Side-chain changes in a minibinder against a DUF1428 protein

The target was a DUF1428 domain-containing protein from Pseudomonadota, with the sequence: MLALPESRGDEPMYIAGFVIPVPAEKLEAYRRWAERGALLFREYGCIEIVESWEDNVPDGQLTDFRRAVAAKPGEKIVFSWQVWPDRATCDAAETRLRDDDRFDIPADIPFDPRRLILGCFSPIVVMGRTTAEPLDP

The starting design was a 91-residue minibinder: GWVPLFHRFMDRLAKLAERTGSRRLIRLAERLRRAFAEGKFGNEMADILEEIAEELAREIEDAEGEDREILKELYRTALWYARIYRKLGER

Predicted starting complex, target first:
Amino acid sequence: MLALPESRGDEPMYIAGFVIPVPAEKLEAYRRWAERGALLFREYGCIEIVESWEDNVPDGQLTDFRRAVAAKPGEKIVFSWQVWPDRATCDAAETRLRDDDRFDIPADIPFDPRRLILGCFSPIVVMGRTTAEPLDP
Amino acid sequence: GWVPLFHRFMDRLAKLAERTGSRRLIRLAERLRRAFAEGKFGNEMADILEEIAEELAREIEDAEGEDREILKELYRTALWYARIYRKLGER
Repeated sequence: MLALPESRGDEPMYIAGFVIPVPAEKLEAYRRWAERGALLFREYGCIEIVESWEDNVPDGQLTDFRRAVAAKPGEKIVFSWQVWPDRATCDAAETRLRDDDRFDIPADIPFDPRRLILGCFSPIVVMGRTTAEPLDP
Repeated sequence: GWVPLFHRFMDRLAKLAERTGSRRLIRLAERLRRAFAEGKFGNEMADILEEIAEELAREIEDAEGEDREILKELYRTALWYARIYRKLGER
């Protein structure tokens, strides 16, 4: 008998993606800021949040991650994404954040918000999420 | 790592403005998008967003049903972003 829990094969998923240029010396400030935001988004129903710091982000011939965000010398690329169960839940998160007294705009945002890029995506191929092993306690 | 989804707000606003037929709201939505694309920031963006909120408030007075609720939501969101941009412009 096939399992009936929320099946990944027929669940809508919705992705929010971000590319952010962050001064290298502000990694820890960014980490702290990202952790605070992640807690709220998880509470709002976000399934998975990954914030990742540049390891090897090469220059391209026509374009690349750095050019996409007008990165300045000394800045590193953050590549981040959020997995939401559906578009409605993702869309509602903005409203919930607006009304959440725990949210505050930091006086010293660790990046220039004008050079952040973001987008929302409907997955067209999904593999591997159904076979993830439990985290070791 | 929280980042506002300002692009989604601009898209929702533009779509609603077309539905209402308000020429002023349509022009304000276009002005907001242009200012954003030009890199405007701080008080200039907040000023535009406050004008949008004022026009939304007028549209709410004449709206009913589902449209009224959507207008109210966009009104609150416009004020929220205006406060954010105003705060950032004070630094």

All structures and binding outcomes described here were computed, and none was measured.

The first variant carried R91M, at the binder's C-terminus, and was predicted to bind more weakly than the start. The change removed a positive charge, but neither design could be placed reliably on the target, so no particular contact could be blamed. The start remained the working design.

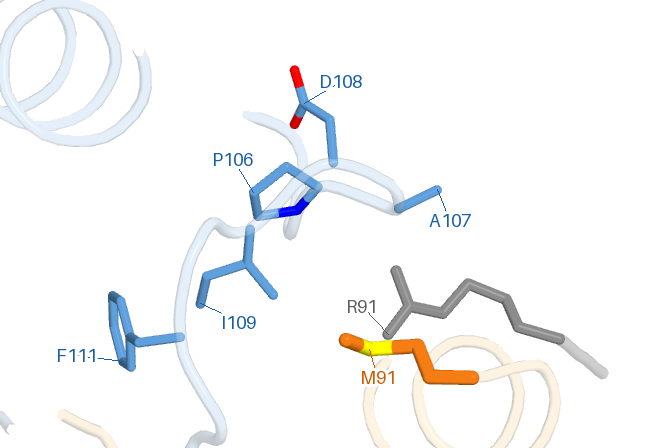
R91M is shown with the old side chain in gray, the new one in orange, and target residues P106, A107, D108, I109 and F111 in blue. Throughout, dashed lines are the polar contacts of just the one model drawn; the discussion ignores those that don't recur across predictions.

Pairing K87H in helix 4 with R91T was also predicted to impair binding. Two long, basic side chains were lost together, and with the binding geometry still uncertain, their effects could not be separated.

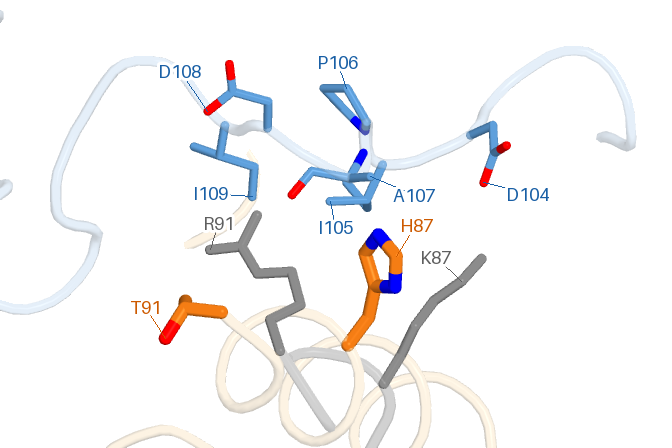
K87H and R91T are shown with target residues D104 to I109.

L88A, in helix 4, gave weaker predicted binding. Alanine offers much less hydrophobic surface than leucine, although there was no dependable model of the complex to show whether that mattered.

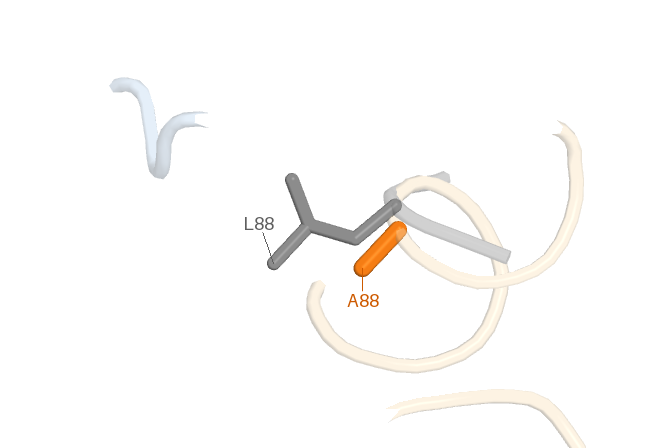
L88A is shown with the old binder laid onto the new pose and no target residue close enough to draw.

In helix 1, L5E was predicted to impair binding. It put an acid in place of a hydrophobic side chain, and the binder's position on the target stayed unresolved.

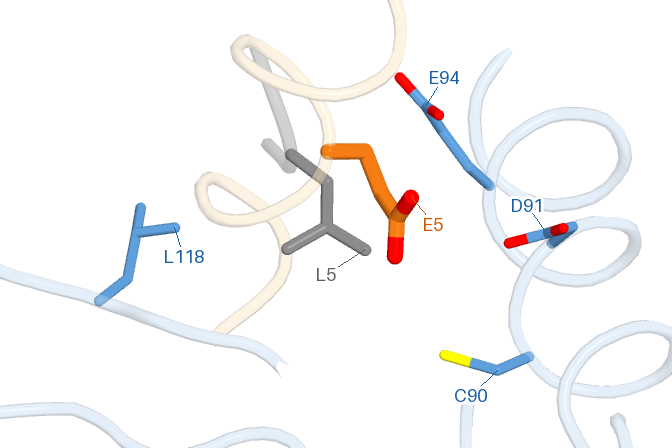
L5E is shown with target residues C90, D91, E94 and L118.

The I84L variant, altered in helix 4, was predicted to bind more weakly. Only the branching of the side chain differed, and no trustworthy contacts were available to explain the result.

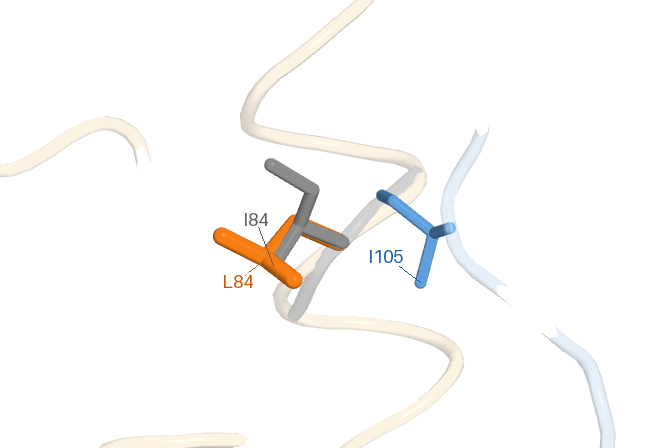
I84L is shown with target I105, the old binder laid onto the new pose.

R76D reversed a charge on helix 4 and was predicted to impair binding. This variant also lacked a well-defined placement, which left the cause open.

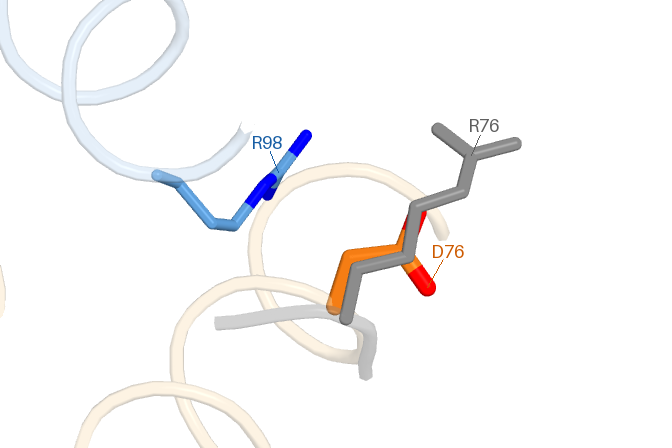
R76D is shown with target R98.

Together, L5I in helix 1 and K87F in helix 4 weakened predicted binding. One introduced a β-branched side chain and the other traded a charge for an aromatic ring, but the complex was too uncertain to implicate either. The working design was still the starting sequence.

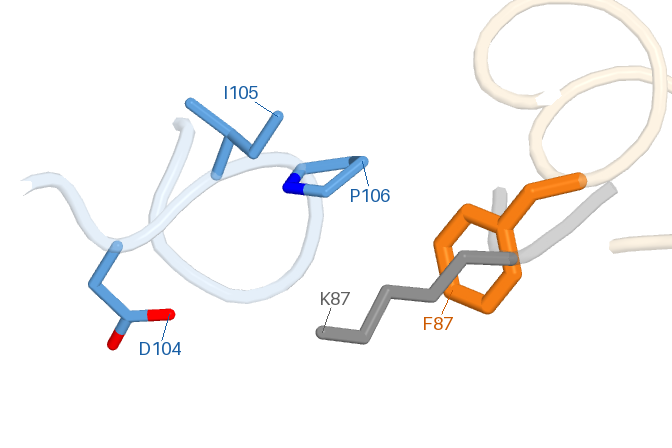
K87F is shown with target residues D104, I105 and P106.

R76K was predicted to improve binding, and this variant became the working design. The binder now took up a well-defined position, with K76 packed against target R98. Simple electrostatics did not explain the gain, since both residues are positive and the oppositely charged aspartate had fared poorly. Lysine may have offered a long aliphatic stem for packing while fitting beside R98 more easily than arginine's broad guanidinium group.

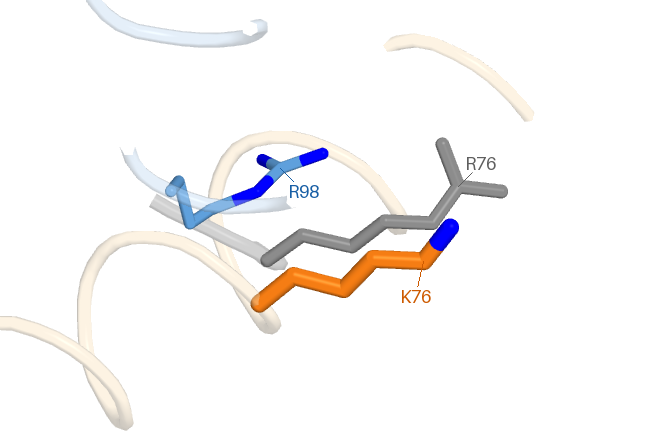
R76K is shown with target R98.

The next variant combined R8M in helix 1 with G89A in helix 4 and was predicted to bind more weakly than the working design. Binder R8 had formed salt bridges with target D91 and E94, besides packing against D91 and hydrogen bonding to its backbone. Methionine gave these up and lay against target C120, while position 89 made no lasting contact before or after. Elsewhere, binder V3, L5 and Y81 gained packing and binder P4 lost its contact with target L118. The missing polar interactions were a plausible cause, although G89A could not be excluded, and neither change was kept.

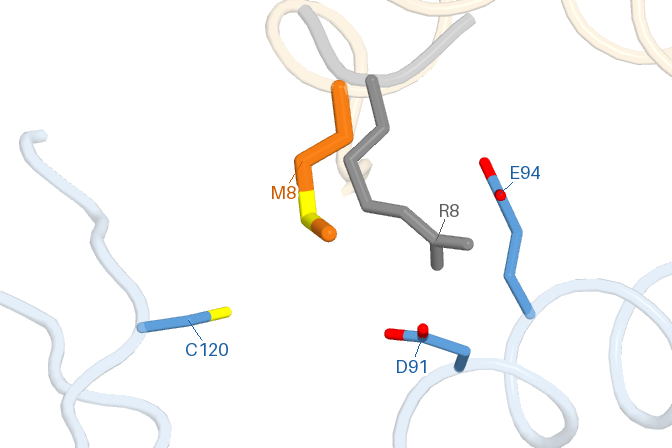
R8M is shown with target residues D91, E94 and C120.

R8I with W80V was predicted to impair binding severely, and the binder no longer had a reliable placement. In the working design, W80 on helix 4 had rested against target E94, L97, R98 and F103, a surface that valine is probably too small to cover. Isoleucine, for its part, could not reproduce the salt bridges of binder R8. Either loss might have been responsible.

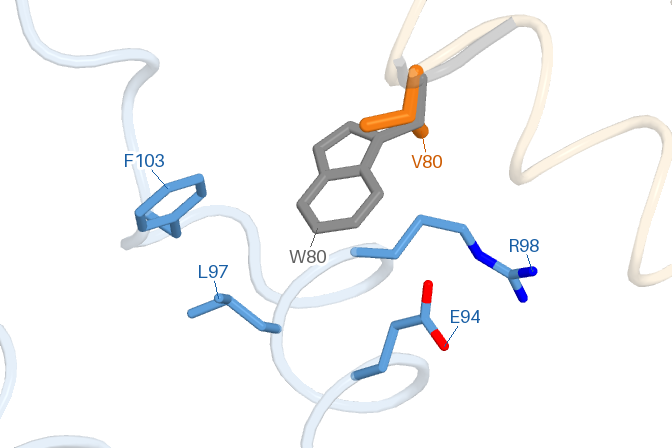
W80V is shown with target residues E94, L97, R98 and F103, the variant laid onto the earlier design's pose.

With P4E in helix 1 and T77N in helix 4, the binder was predicted to bind far more tightly, and both changes entered the working design. Binder P4 had touched target L118, whereas E4 lay against target F18. Binder N77 retained the hydrogen bond that threonine had made to target R98 and added packing and a hydrogen bond with target E94. The whole binder also shifted, bringing its W2 onto target P106 and its V3 onto target W33 and I109, while its R8 and L88 stopped packing against target D91 and P113, respectively. A better-seated start of helix 1 may have contributed, but this comparison alone could not divide the credit between the changes.

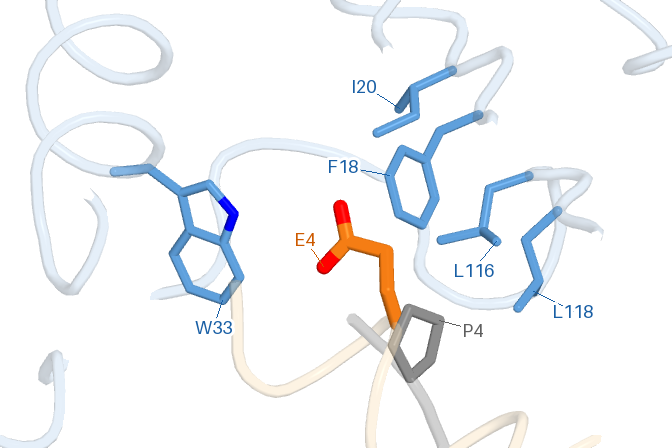
P4E is shown with target residues F18, I20, W33, L116 and L118.

E4I made predicted binding much weaker and was not retained. Isoleucine still met target F18, and binder L5 and I84 even gained contacts with target L97 and F103, respectively, so the contacts did not account for the result. Glutamate is generally well suited to the first turn of a helix, where its charge complements the helix dipole, and it may have supported a local geometry that neither isoleucine nor proline provided.

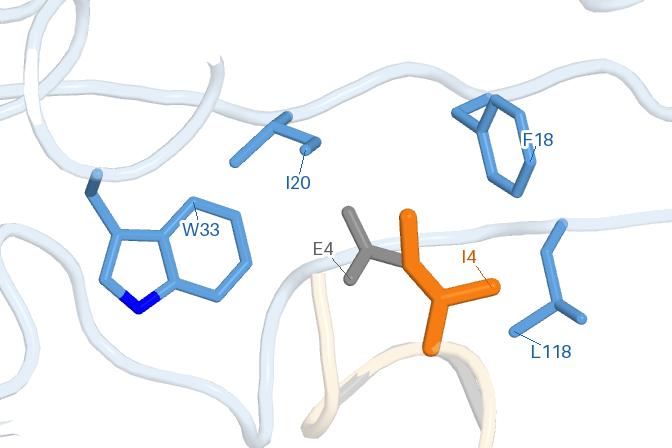
E4I is shown with target residues F18, I20, W33 and L118.

N77T, which restored the original threonine, was predicted to improve binding and was carried forward. Threonine kept the packing against target E94 and the hydrogen bond to target R98, but not asparagine's hydrogen bond to E94. Binder E73 also lost a hydrogen bond to target T95, while binder L88 gained contact with target A107. Overall fit therefore seemed to matter more than additional hydrogen bonds. Because the new working design differed from the R76K variant only by P4E, the large gain over that variant could now be assigned to the glutamate.

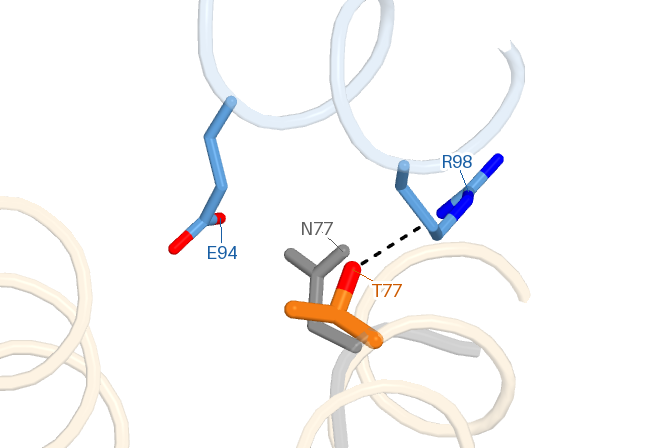
N77T is shown with target residues E94 and R98.

D62K, in helix 3, left predicted binding essentially unchanged. Neither side chain engaged the target consistently, which probably explained why a charge reversal was tolerated. The working design kept D62.

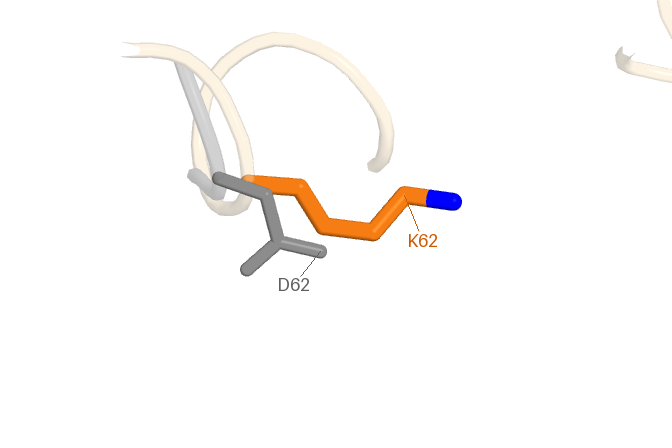
D62K is shown with no target residue close enough to draw.

A variant carrying L88N and R91F was predicted to bind far more weakly, and its position on the target became uncertain. Binder L88 had packed against target A107 and I109, and binder R91 had touched A107 and formed a salt bridge with target D108. Asparagine is a poor match for a nonpolar patch and phenylalanine cannot form a salt bridge, so either could have loosened the hold on this target loop.

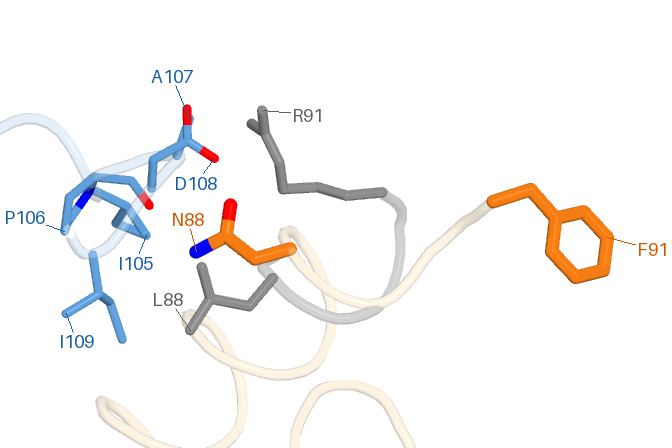
L88N and R91F are shown with target residues I105 to I109, the variant laid onto the earlier design's pose.

R8M on its own was predicted to bind about as tightly as the working design and was not adopted. In the shifted arrangement, binder R8 no longer formed salt bridges and simply lay against target L118. Methionine did the same, although binder L88 lost its contact with target A107. A long, flexible side chain appeared sufficient here. Since the surroundings of R8 had changed, this result did not show that G89A had caused the earlier decline.

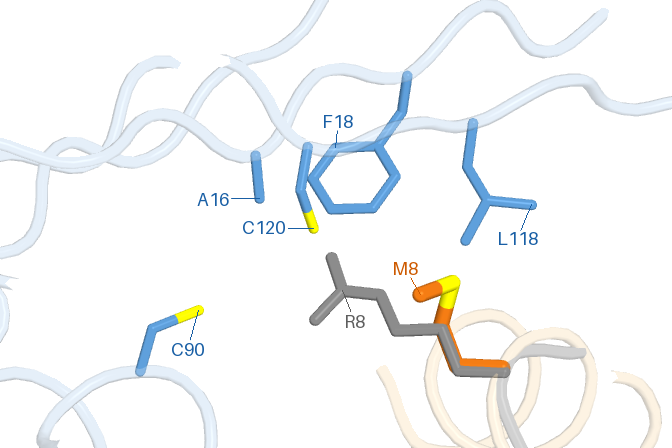
R8M is shown with target residues A16, F18, C90, L118 and C120.

R91F alone was predicted to impair binding severely, leaving no dependable model of the complex. This change was thus damaging even with binder L88 intact. Loss of the salt bridge to target D108 was the likely reason, consistent with the poorer showing of the earlier variants that carried methionine or threonine at this position.

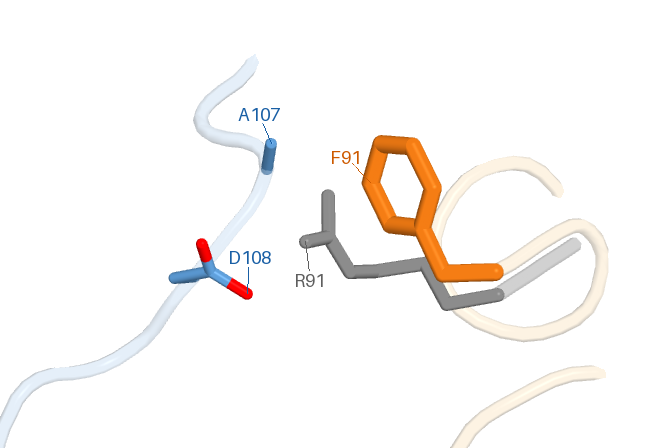
R91F is shown with target residues A107 and D108, the variant laid onto the earlier design's pose.

Combining R8L with F36Q in helix 2 gave much weaker predicted binding, again without a reliable placement. Binder F36 had packed against target P113 and R114, and binder R8 against target L118. The tolerance for methionine at position 8 pointed toward the lost aromatic ring as the cause, but leucine has a different shape, and neither change was examined alone.

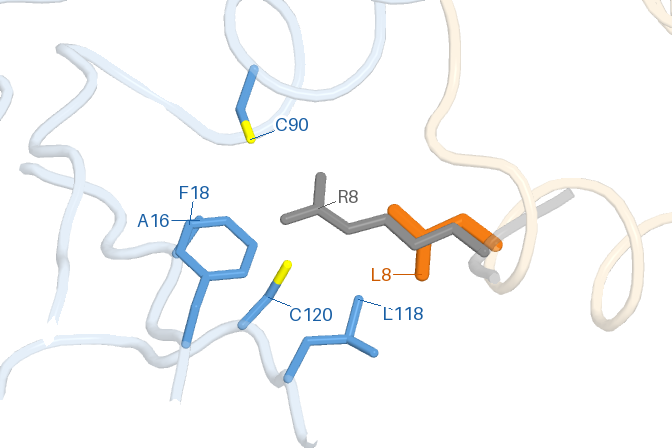
R8L is shown with target residues A16, F18, C90, L118 and C120, the variant laid onto the earlier design's pose.

The highest-ranked design of the series differed from the start by P4E and R76K. It was predicted to bind far more tightly than the start, through a confidently modelled interface, and had the sequence: GWVELFHRFMDRLAKLAERTGSRRLIRLAERLRRAFAEGKFGNEMADILEEIAEELAREIEDAEGEDREILKELYKTALWYARIYRKLGER

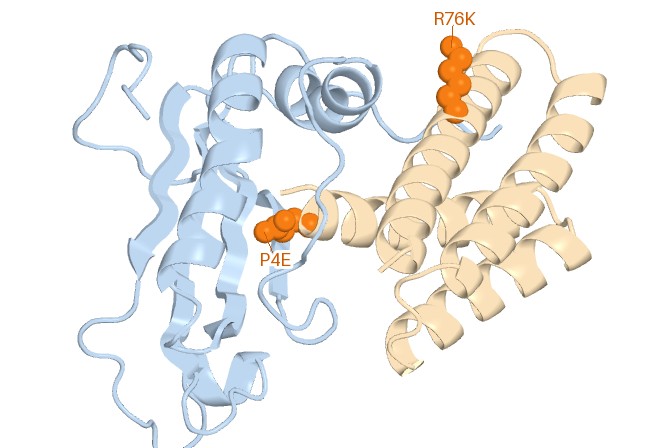
The whole final complex is shown with the target in pale blue, the binder in pale orange, and the P4E and R76K side chains as orange spheres.

Taken together, the predictions favored a largely hydrophobic interface supported by specific polar contacts. On binder helix 1, W2 and V3 supplied nonpolar side chains to a target surface formed by W33, F103, P106, I109, F111 and P113, and binder H7 hydrogen bonded to the backbone of target P113. The aromatic binder residues F36 and F41 covered target P113 and R114. Along helix 4, the large ring of W80 met target L97, R98 and F103, the aliphatic I84 and L88 met the target loop from I105 to I109, and binder E73, T77 and Y81 provided polar partners for target E94 and R98. Several of these roles rested on the modelled structure alone or on paired changes.

The clearest predicted preferences in the binder were for glutamate over proline or isoleucine at position 4, lysine over arginine or aspartate at 76, threonine over asparagine at 77, and arginine at 91, opposite target D108. Position 62 tolerated a charge reversal, and position 8 accepted methionine in the final arrangement. The predictions disfavored removing the C-terminal arginine, shortening L88 or altering the branching of I84, as well as variants that lacked the ring at 36 or 80. They also argued against choosing a side chain from its nearest target neighbour alone, since neither an acid at 76, near target R98, nor isoleucine at 4, beside target F18, was predicted to improve binding.